Mutating a nanobody against the hydrogenase assembly chaperone HypC/HupF

A phenylalanine in a surface loop is the landmark of this site on the hydrogenase assembly chaperone HypC/HupF from Thermoprotei. Around its aromatic ring lie acidic side chains and small hydrophobic ones. A 122-residue nanobody was mutated against this surface, with each new design compared with the best so far, called the working design. All structures and binding outcomes described here were computed, and none was tested by experiment.

Target sequence: MGVPGRVVKILEEGLALVDFGGIQREVDVSFIPDVKPGDYVVVHAGVAVSRLDPQAAEEALQAWRRLLDEMDRLIEERLSEVESSARS

Starting nanobody: QVQLVESGGGLVQAGGSLRLSCAASGLTSSISVMGWFRQAPGKEREFVAAISRLGSTLYADSVKGRFTISRDNSKNTQYLQMNSLKPEDTAVYYCAAQLRGGSFSNLGDLYWGQGTQVTVSS

Co-folded model of the target and the binder:
């Protein structure tokens, strides 16, 4: 079960900063040959386990972004309900 | 230059266990990934397990849950604990090392040990 991400920069040998649709995390990229900024990878448990072709990666990130946007909308709706209920 | 020396192979009955060791010497500070490949007669050499300098591990599906790779960086040694062995695990096991800037998926970039025979009888 892996999450698609885009390599932002190489921090040190085998360690990269990876962007997951606006959230950036350090990822062990030791197993991905010649990893460079701009590469797309599938990450599981902090480890890049494969490289994605750019088209597939963009589609996966768009789907992930839509999910995050829906979650933000639901959270915002819940906060609005709480503020209305507080009536203080 | 890096030299790799395997040990721990042998004959074992199905369901048994073996522990392989691979000691590295030479320019060992440049090793980024260590691992194991195996080759059965008449088959291509196949990936078994790998461990990064940072401690992350990968396993082939066929050994996941049965084999455990570990690394002692102070001794430049890796170990492969093989449990619940099956006759299909019979092969020559090769220790492999990738240096910084190389690729573990490109077999020509790897340093190889001489291999150690593992034979699992029914």
């Amino acid at each position: 079960m892996g999450v698609p991400g885009r390599v932002v920069k190489i921090l040190e040998e085998g360690l990269a900063l990876v962007d997951f649709g606006g959230i950036q995390r350090e990822v062990d990229v030791s197993f991905i040959p010649d990893v460079k900024p701009g590469d797309y990878v599938v990450v599981h448990a902090g480890v890049a386990v494969s490289r994605l072709d750019p088209q597939a990666a963009e589609e996966a990130l768009q789907a992930w972004r839509r999910l995050l946007d829906e979650m933000d909308r639901l959270i915002e709706e819940r906060l609005s309900e709480v503020e209305s209920s507080a009536r203080s | 230059q890096v030299q790799l020396v395997e040990s721990g192979g042998g004959l074992v009955q199905a369901g048994g266990s073996l522990r392989l060791s691979c000691a590295a010497s030479g320019l060992t500070s440049s090793i980024s990934v260590m691992g194991w490949f195996r080759q059965a007669p008449g088959k291509e050499r196949e990936f078994v397990a790998a461990i990064s300098r940072l401690g992350s591990t990968l396993y082939a599906d066929s050994v996941k849950g049965r084999f455990t790779i570990s690394r002692d960086n102070s001794k430049n040694t890796q170990y492969l604990q093989m449990n619940s062995l099956k006759p299909e695990d019979t092969a020559v096991y090769y220790c492999a090392a990738q240096l910084r800037g190389g690729s573990f998926s490109n077999l020509g970039d790897l340093y190889w040990g001489q291999g150690t025979q593992v034979t699992v009888s029914s």

Residues are numbered sequentially along each chain, without an antibody numbering scheme. In the starting model, the nanobody's Val33 in CDR1 and its Ala50, Ser52, Ser56 and Leu58 in CDR2 gathered around that phenylalanine, the target's Phe31. Both serines also hydrogen-bonded to the target's Asp28. From CDR3, Arg100 reached the target's Glu13 and Ser103 its Pro33.

The first design carried L54Q/G101S. Leu54 in CDR2 lay against the target's Leu15 and Asp28, while Gly101 in CDR3 only grazed its Glu13 and Asp34. Predicted binding was weaker, and the starting nanobody remained the working design. The variant could not be placed reliably on the target. Glutamine may be a poor partner for a leucine, or the loop may need the flexibility of glycine, but the paired mutations leave the cause open.

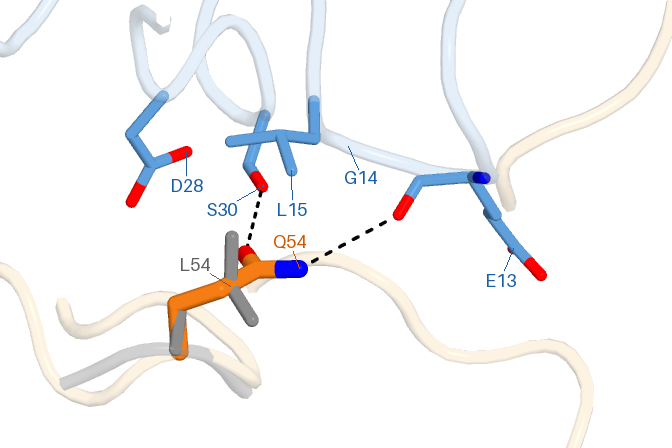
L54Q is shown near the target's Gly14, Leu15 and Asp28, with the old side chain gray, the new one orange and target residues blue. Each close-up shows one of several predicted models, with close polar atoms joined by dashes; only those that persist from model to model count as bonds in the text.

T57V replaced a CDR2 threonine that made only glancing contact with the target's Phe31. Predicted binding was essentially unchanged, and the mutation was not kept. Val57 had no persistent contact with the target. Valine has nearly the shape of threonine, and the missing hydroxyl apparently mattered little at the edge of the interface.

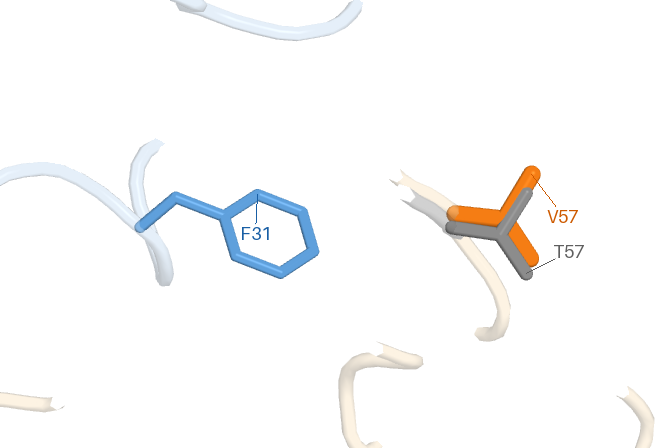
T57V is shown with the target's Phe31.

F104W altered a CDR3 phenylalanine that had no lasting contact with the target. This design ranked better and became the working design. Trp104 rested against the target's Phe31, and the backbones of the two residues formed a hydrogen bond. Elsewhere, the nanobody's Gln98 gained a hydrogen bond to the backbone of the target's Ser30, Leu54 reached the target's Gly14, and Leu58 took over from Ser56 in touching the target's Val47. A backbone bond needs no particular side chain, so the larger indole ring probably helped by settling the loop against the target.

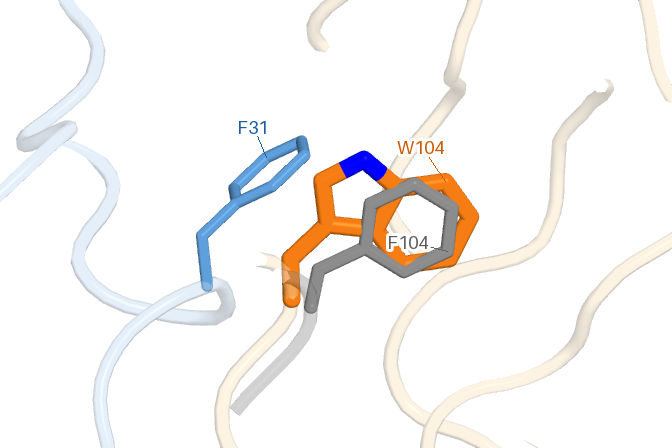
F104W is shown with the target's Phe31, with the old nanobody laid onto the new pose.

Next came V33T/R100Y. The nanobody's Val33 sat against the target's Ser30 and Phe31, and in the working design Arg100 formed a salt bridge with the target's Glu13. Predicted binding was greatly reduced, so both mutations were dropped. No dependable model of the complex emerged. Threonine brings a hydroxyl into a largely hydrophobic contact, and tyrosine cannot form a salt bridge, so either could have been responsible.

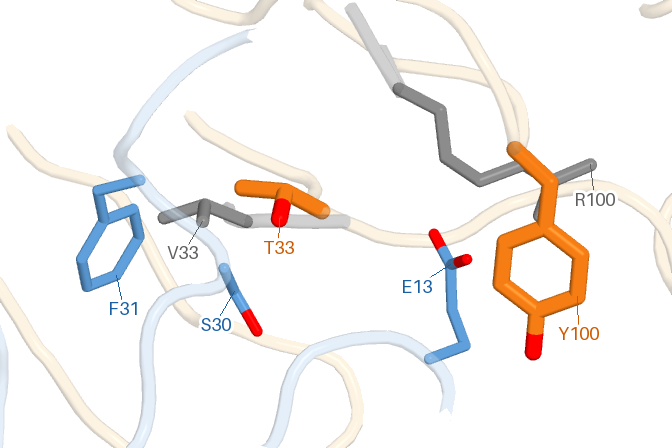
V33T/R100Y is shown with the target's Glu13, Ser30 and Phe31.

R100L changed only the CDR3 arginine that lay along the target's Glu13 and paired with its charge. The design ranked far worse and was discarded. Its position on the target was uncertain. Leucine offers a nonpolar surface but nothing for a carboxylate to pair with, which suggests that positive charge matters here. Losing that charge could also have been enough to explain the preceding result.

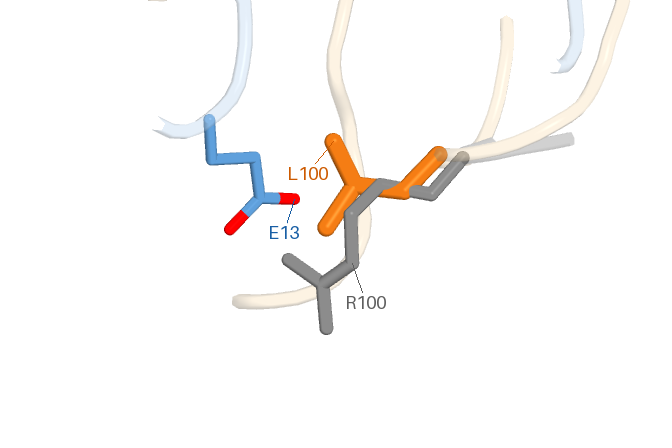
R100L is shown beside the target's Glu13, with the variant laid onto the working design's pose.

In CDR2, S52R replaced a serine that hydrogen-bonded to the target's Asp28 and touched its Phe31. Predicted binding was much weaker, and the serine was retained. The variant had no well-defined binding mode. Although arginine can pair with aspartate, the serine was already close enough to bond, and a much longer side chain probably had no room beside the ring.

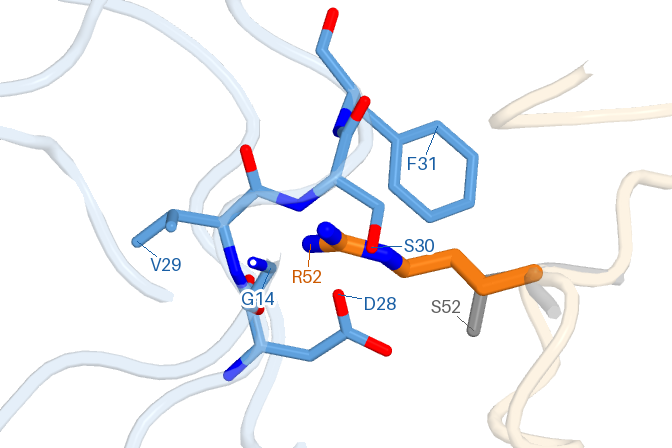
S52R is shown near the target's Asp28, Ser30 and Phe31, with the variant laid onto the working design's pose.

S103I changed the CDR3 serine that rested on the target's Pro33. This design ranked far below the working design and was set aside. It yielded no trustworthy arrangement of the two proteins. Isoleucine might seem a natural partner for the nonpolar ring of proline, but its bulk and branching close to the backbone may have crowded the contact or distorted the loop.

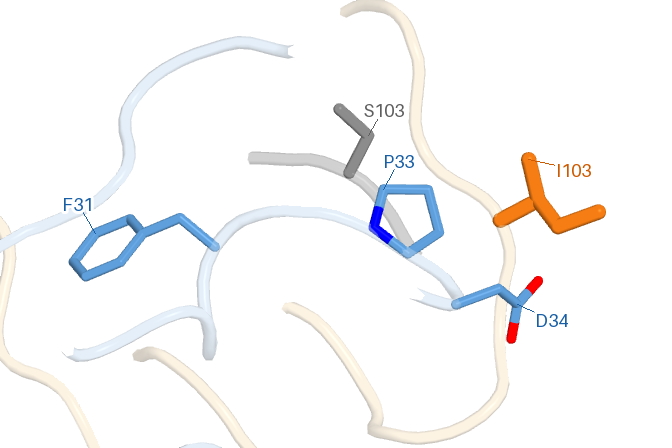
S103I is shown near the target's Phe31, Pro33 and Asp34, with the variant laid onto the working design's pose.

R100K/G102K made two changes in CDR3. Arg100 held the salt bridge to the target's Glu13, and Gly102 brushed its Phe31, Ile32 and Pro33. Predicted binding was improved, and both lysines were carried forward. Lys100 preserved the salt bridge, while Lys102 was as marginal a contact as the glycine had been. The contacts therefore do not explain the gain, and neither mutation can be credited alone. Extra positive charge near an acidic surface is one possible contribution.

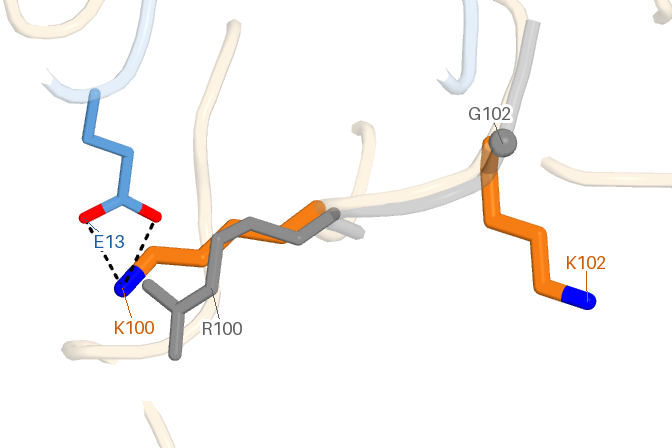
R100K/G102K is shown with the target's Glu13.

S105F followed, at a CDR3 serine that did not consistently touch the target. Predicted binding was stronger, making this the new working design. Phe105 lay against the target's Phe31, Ile32 and Val49. The nanobody's Leu54 lost contact with the target's Asp28, and its Ser103 with the target's Pro33. Covering a hydrophobic patch that serine had left unused probably outweighed those losses.

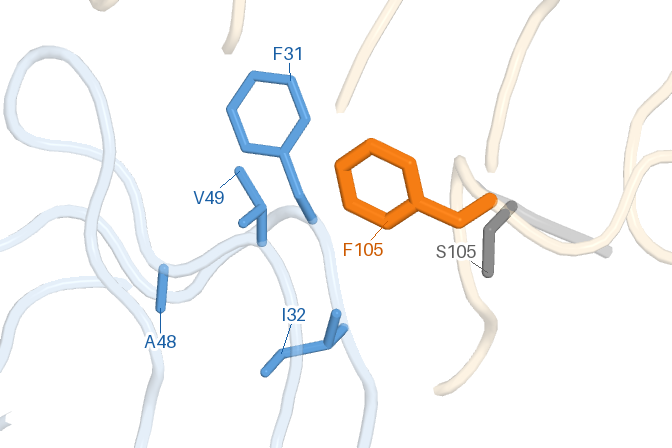
S105F is shown with the target's Phe31, Ile32, Ala48 and Val49.

Further along CDR3, L107R replaced a leucine with no regular contact with the target. The design ranked about the same, and the leucine stayed. Arg107 did not engage the target either. Positive charge evidently brought no general benefit, at least this far from the target's surface.

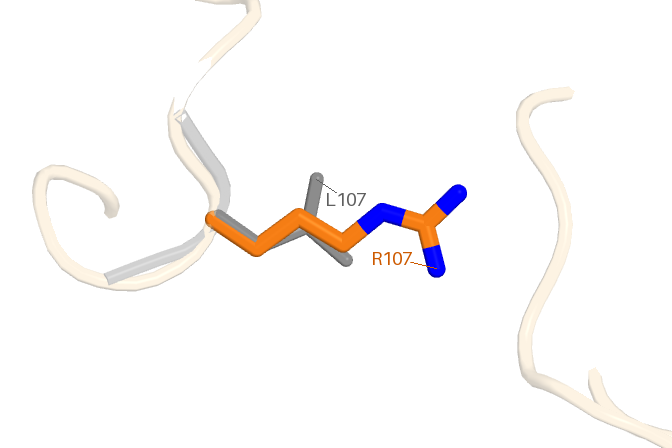
L107R is shown with no target residue close enough to be drawn.

In CDR1, S32A removed the hydroxyl from a serine that only skimmed the target's Ser30. Predicted binding hardly moved, so the working design stood. Ala32 made the same faint contact, suggesting that the hydroxyl had contributed little.

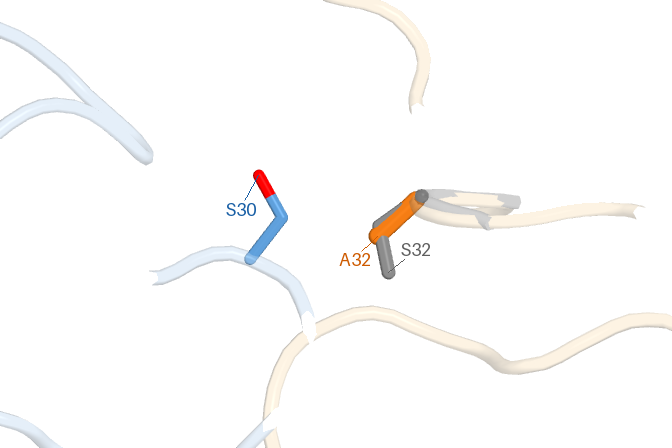
S32A is shown beside the target's Ser30.

V33W/F105W enlarged two nanobody side chains. Val33 touched the target's Ser30 and Phe31, and Phe105 covered its Phe31, Ile32 and Val49. Predicted binding fell sharply, and neither tryptophan was kept. Trp33 retained the valine's contacts, hydrogen-bonded to the target's Ser30 and reached its Val47. Trp105 stayed on Phe31 and bonded to the backbone of the target's Val49, but no longer packed against that residue or Ile32. The nanobody's Ser52 also lost the target's Phe31, and Leu54 lost the target's Gly14. One or both indoles probably disturbed a close fit, at a cost the new hydrogen bonds did not repay.

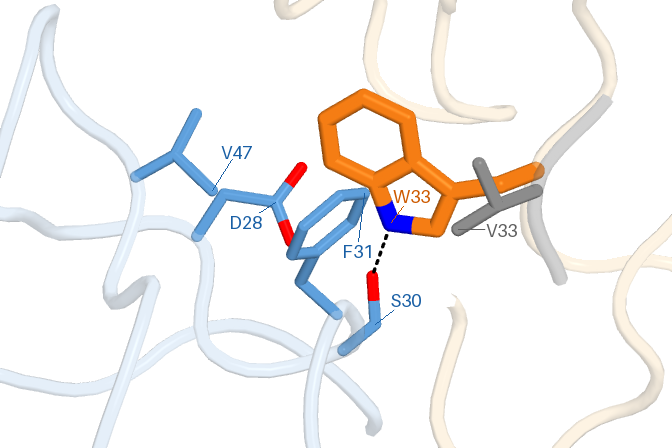
V33W is shown with the target's Asp28, Ser30, Phe31 and Val47.

V33A/A50Y shrank one side chain and enlarged another. The nanobody's Val33 and Ala50 both contacted the target's Phe31, with the valine also touching Ser30. The pair ranked far worse and was rejected. The modelled complex was too uncertain to show contacts. Alanine may have left a gap, or tyrosine may have occupied the space needed by the target's ring. Because Val33 was only ever changed together with another residue, its own importance remained unresolved.

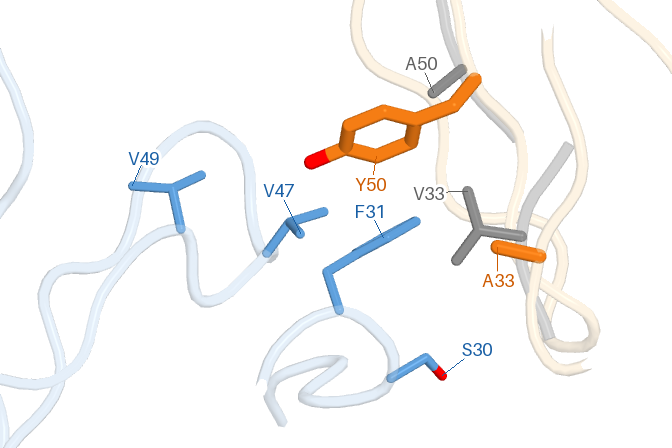
V33A/A50Y is shown with the target's Ser30, Phe31, Val47 and Val49.

Q98Y replaced the CDR3 glutamine that hydrogen-bonded to the backbone of the target's Ser30 and leaned on its Phe31. Predicted binding was greatly reduced, and Gln98 was kept. The variant did not settle convincingly on the target. A rigid tyrosine ring probably could not put a hydrogen-bonding group where the slimmer, flexible glutamine had, and it may have crowded its neighbors.

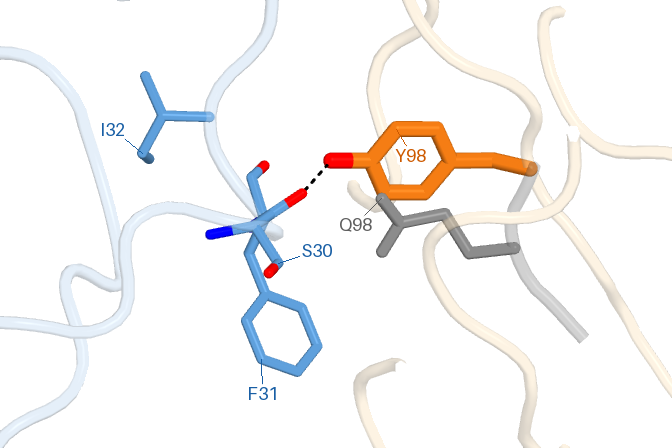
Q98Y is shown with the target's Ser30, Phe31 and Ile32.

G101I/K102L put hydrophobic side chains at adjacent CDR3 positions. Gly101 lightly touched the target's Pro33, and Lys102 sat at the fringe of its Phe31, Ile32 and Pro33. This design ranked much worse and went no further. No reliable complex was obtained. Both designs that replaced Gly101 had now fared poorly, which would fit a loop that needs glycine to turn, although each carried a second mutation. Here the loss of the lysine's charge could also have mattered.

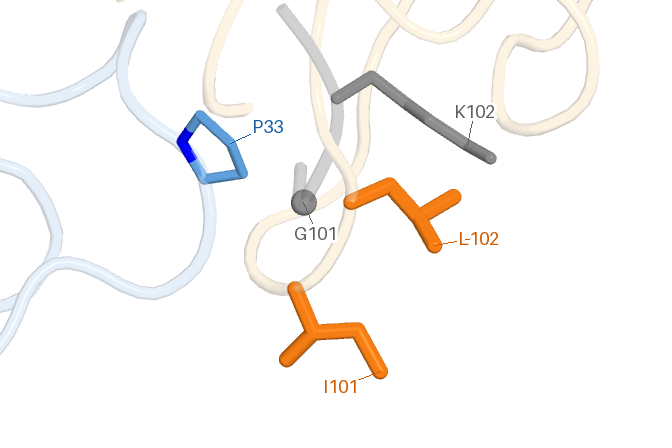
G101I/K102L is shown with the target's Pro33.

S56V/K102E combined changes in CDR2 and CDR3. Ser56 hydrogen-bonded to the target's Asp28, while Lys102 had only its slight contacts with the target's Phe31, Ile32 and Pro33. Predicted binding was weaker, leaving the working design in place. Val56 still touched Asp28 but had no hydroxyl to bond with it, and Glu102 made the same slight contacts as lysine. The lost hydrogen bond is a plausible cause, as is negative charge near an acidic surface, and this design could not separate them.

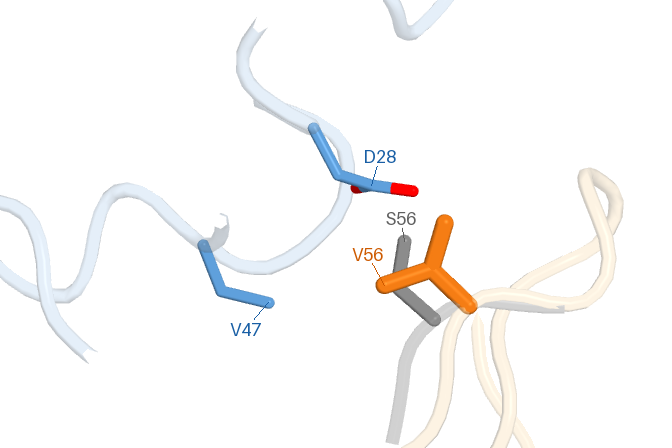
S56V/K102E is represented by S56V, shown with the target's Asp28 and Val47.

The best design overall carried R100K/G102K/F104W/S105F, all in CDR3. It ranked far better than the starting nanobody, and its interface was predicted with confidence.

Final nanobody: QVQLVESGGGLVQAGGSLRLSCAASGLTSSISVMGWFRQAPGKEREFVAAISRLGSTLYADSVKGRFTISRDNSKNTQYLQMNSLKPEDTAVYYCAAQLKGKSWFNLGDLYWGQGTQVTVSS

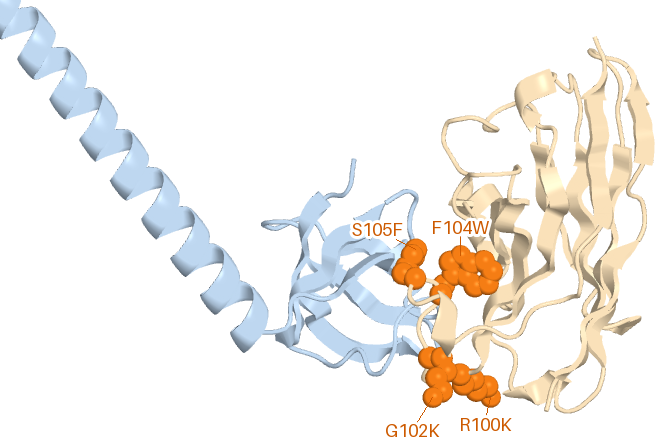
The final complex is shown with the target pale blue, the nanobody pale orange and the side chains that differ from the start as orange spheres.

For this target, the predictions favor a binder that closely surrounds Phe31. In the nanobody, Val33, Ala50, Ser52, Leu58 and Gln98 lined that ring, with tryptophan favored at 104 beside it and phenylalanine at 105 extending onto the target's Ile32 and Val49. Around this core, the predictions favor small hydrogen-bonding side chains at 52 and probably 56 for the target's Asp28, glutamine at 98 for the backbone of its Ser30, and a positive charge at 100 for its Glu13. Leucine at 54, against the target's Gly14 and Leu15, glycine at 101 and lysine at 102 also appear worth keeping, though they were tested only in paired mutations.

The predictions argue against removing the charge at 100, adding bulk at 52, 98 or 103, and, less certainly, placing larger rings at 33, 50 or 105. The substitutions tried at peripheral positions 32, 57 and 107 made little difference. Aromatic bulk was favored where a residue near the target's hydrophobic patch was not yet engaging it, and disfavored where the fit was already close.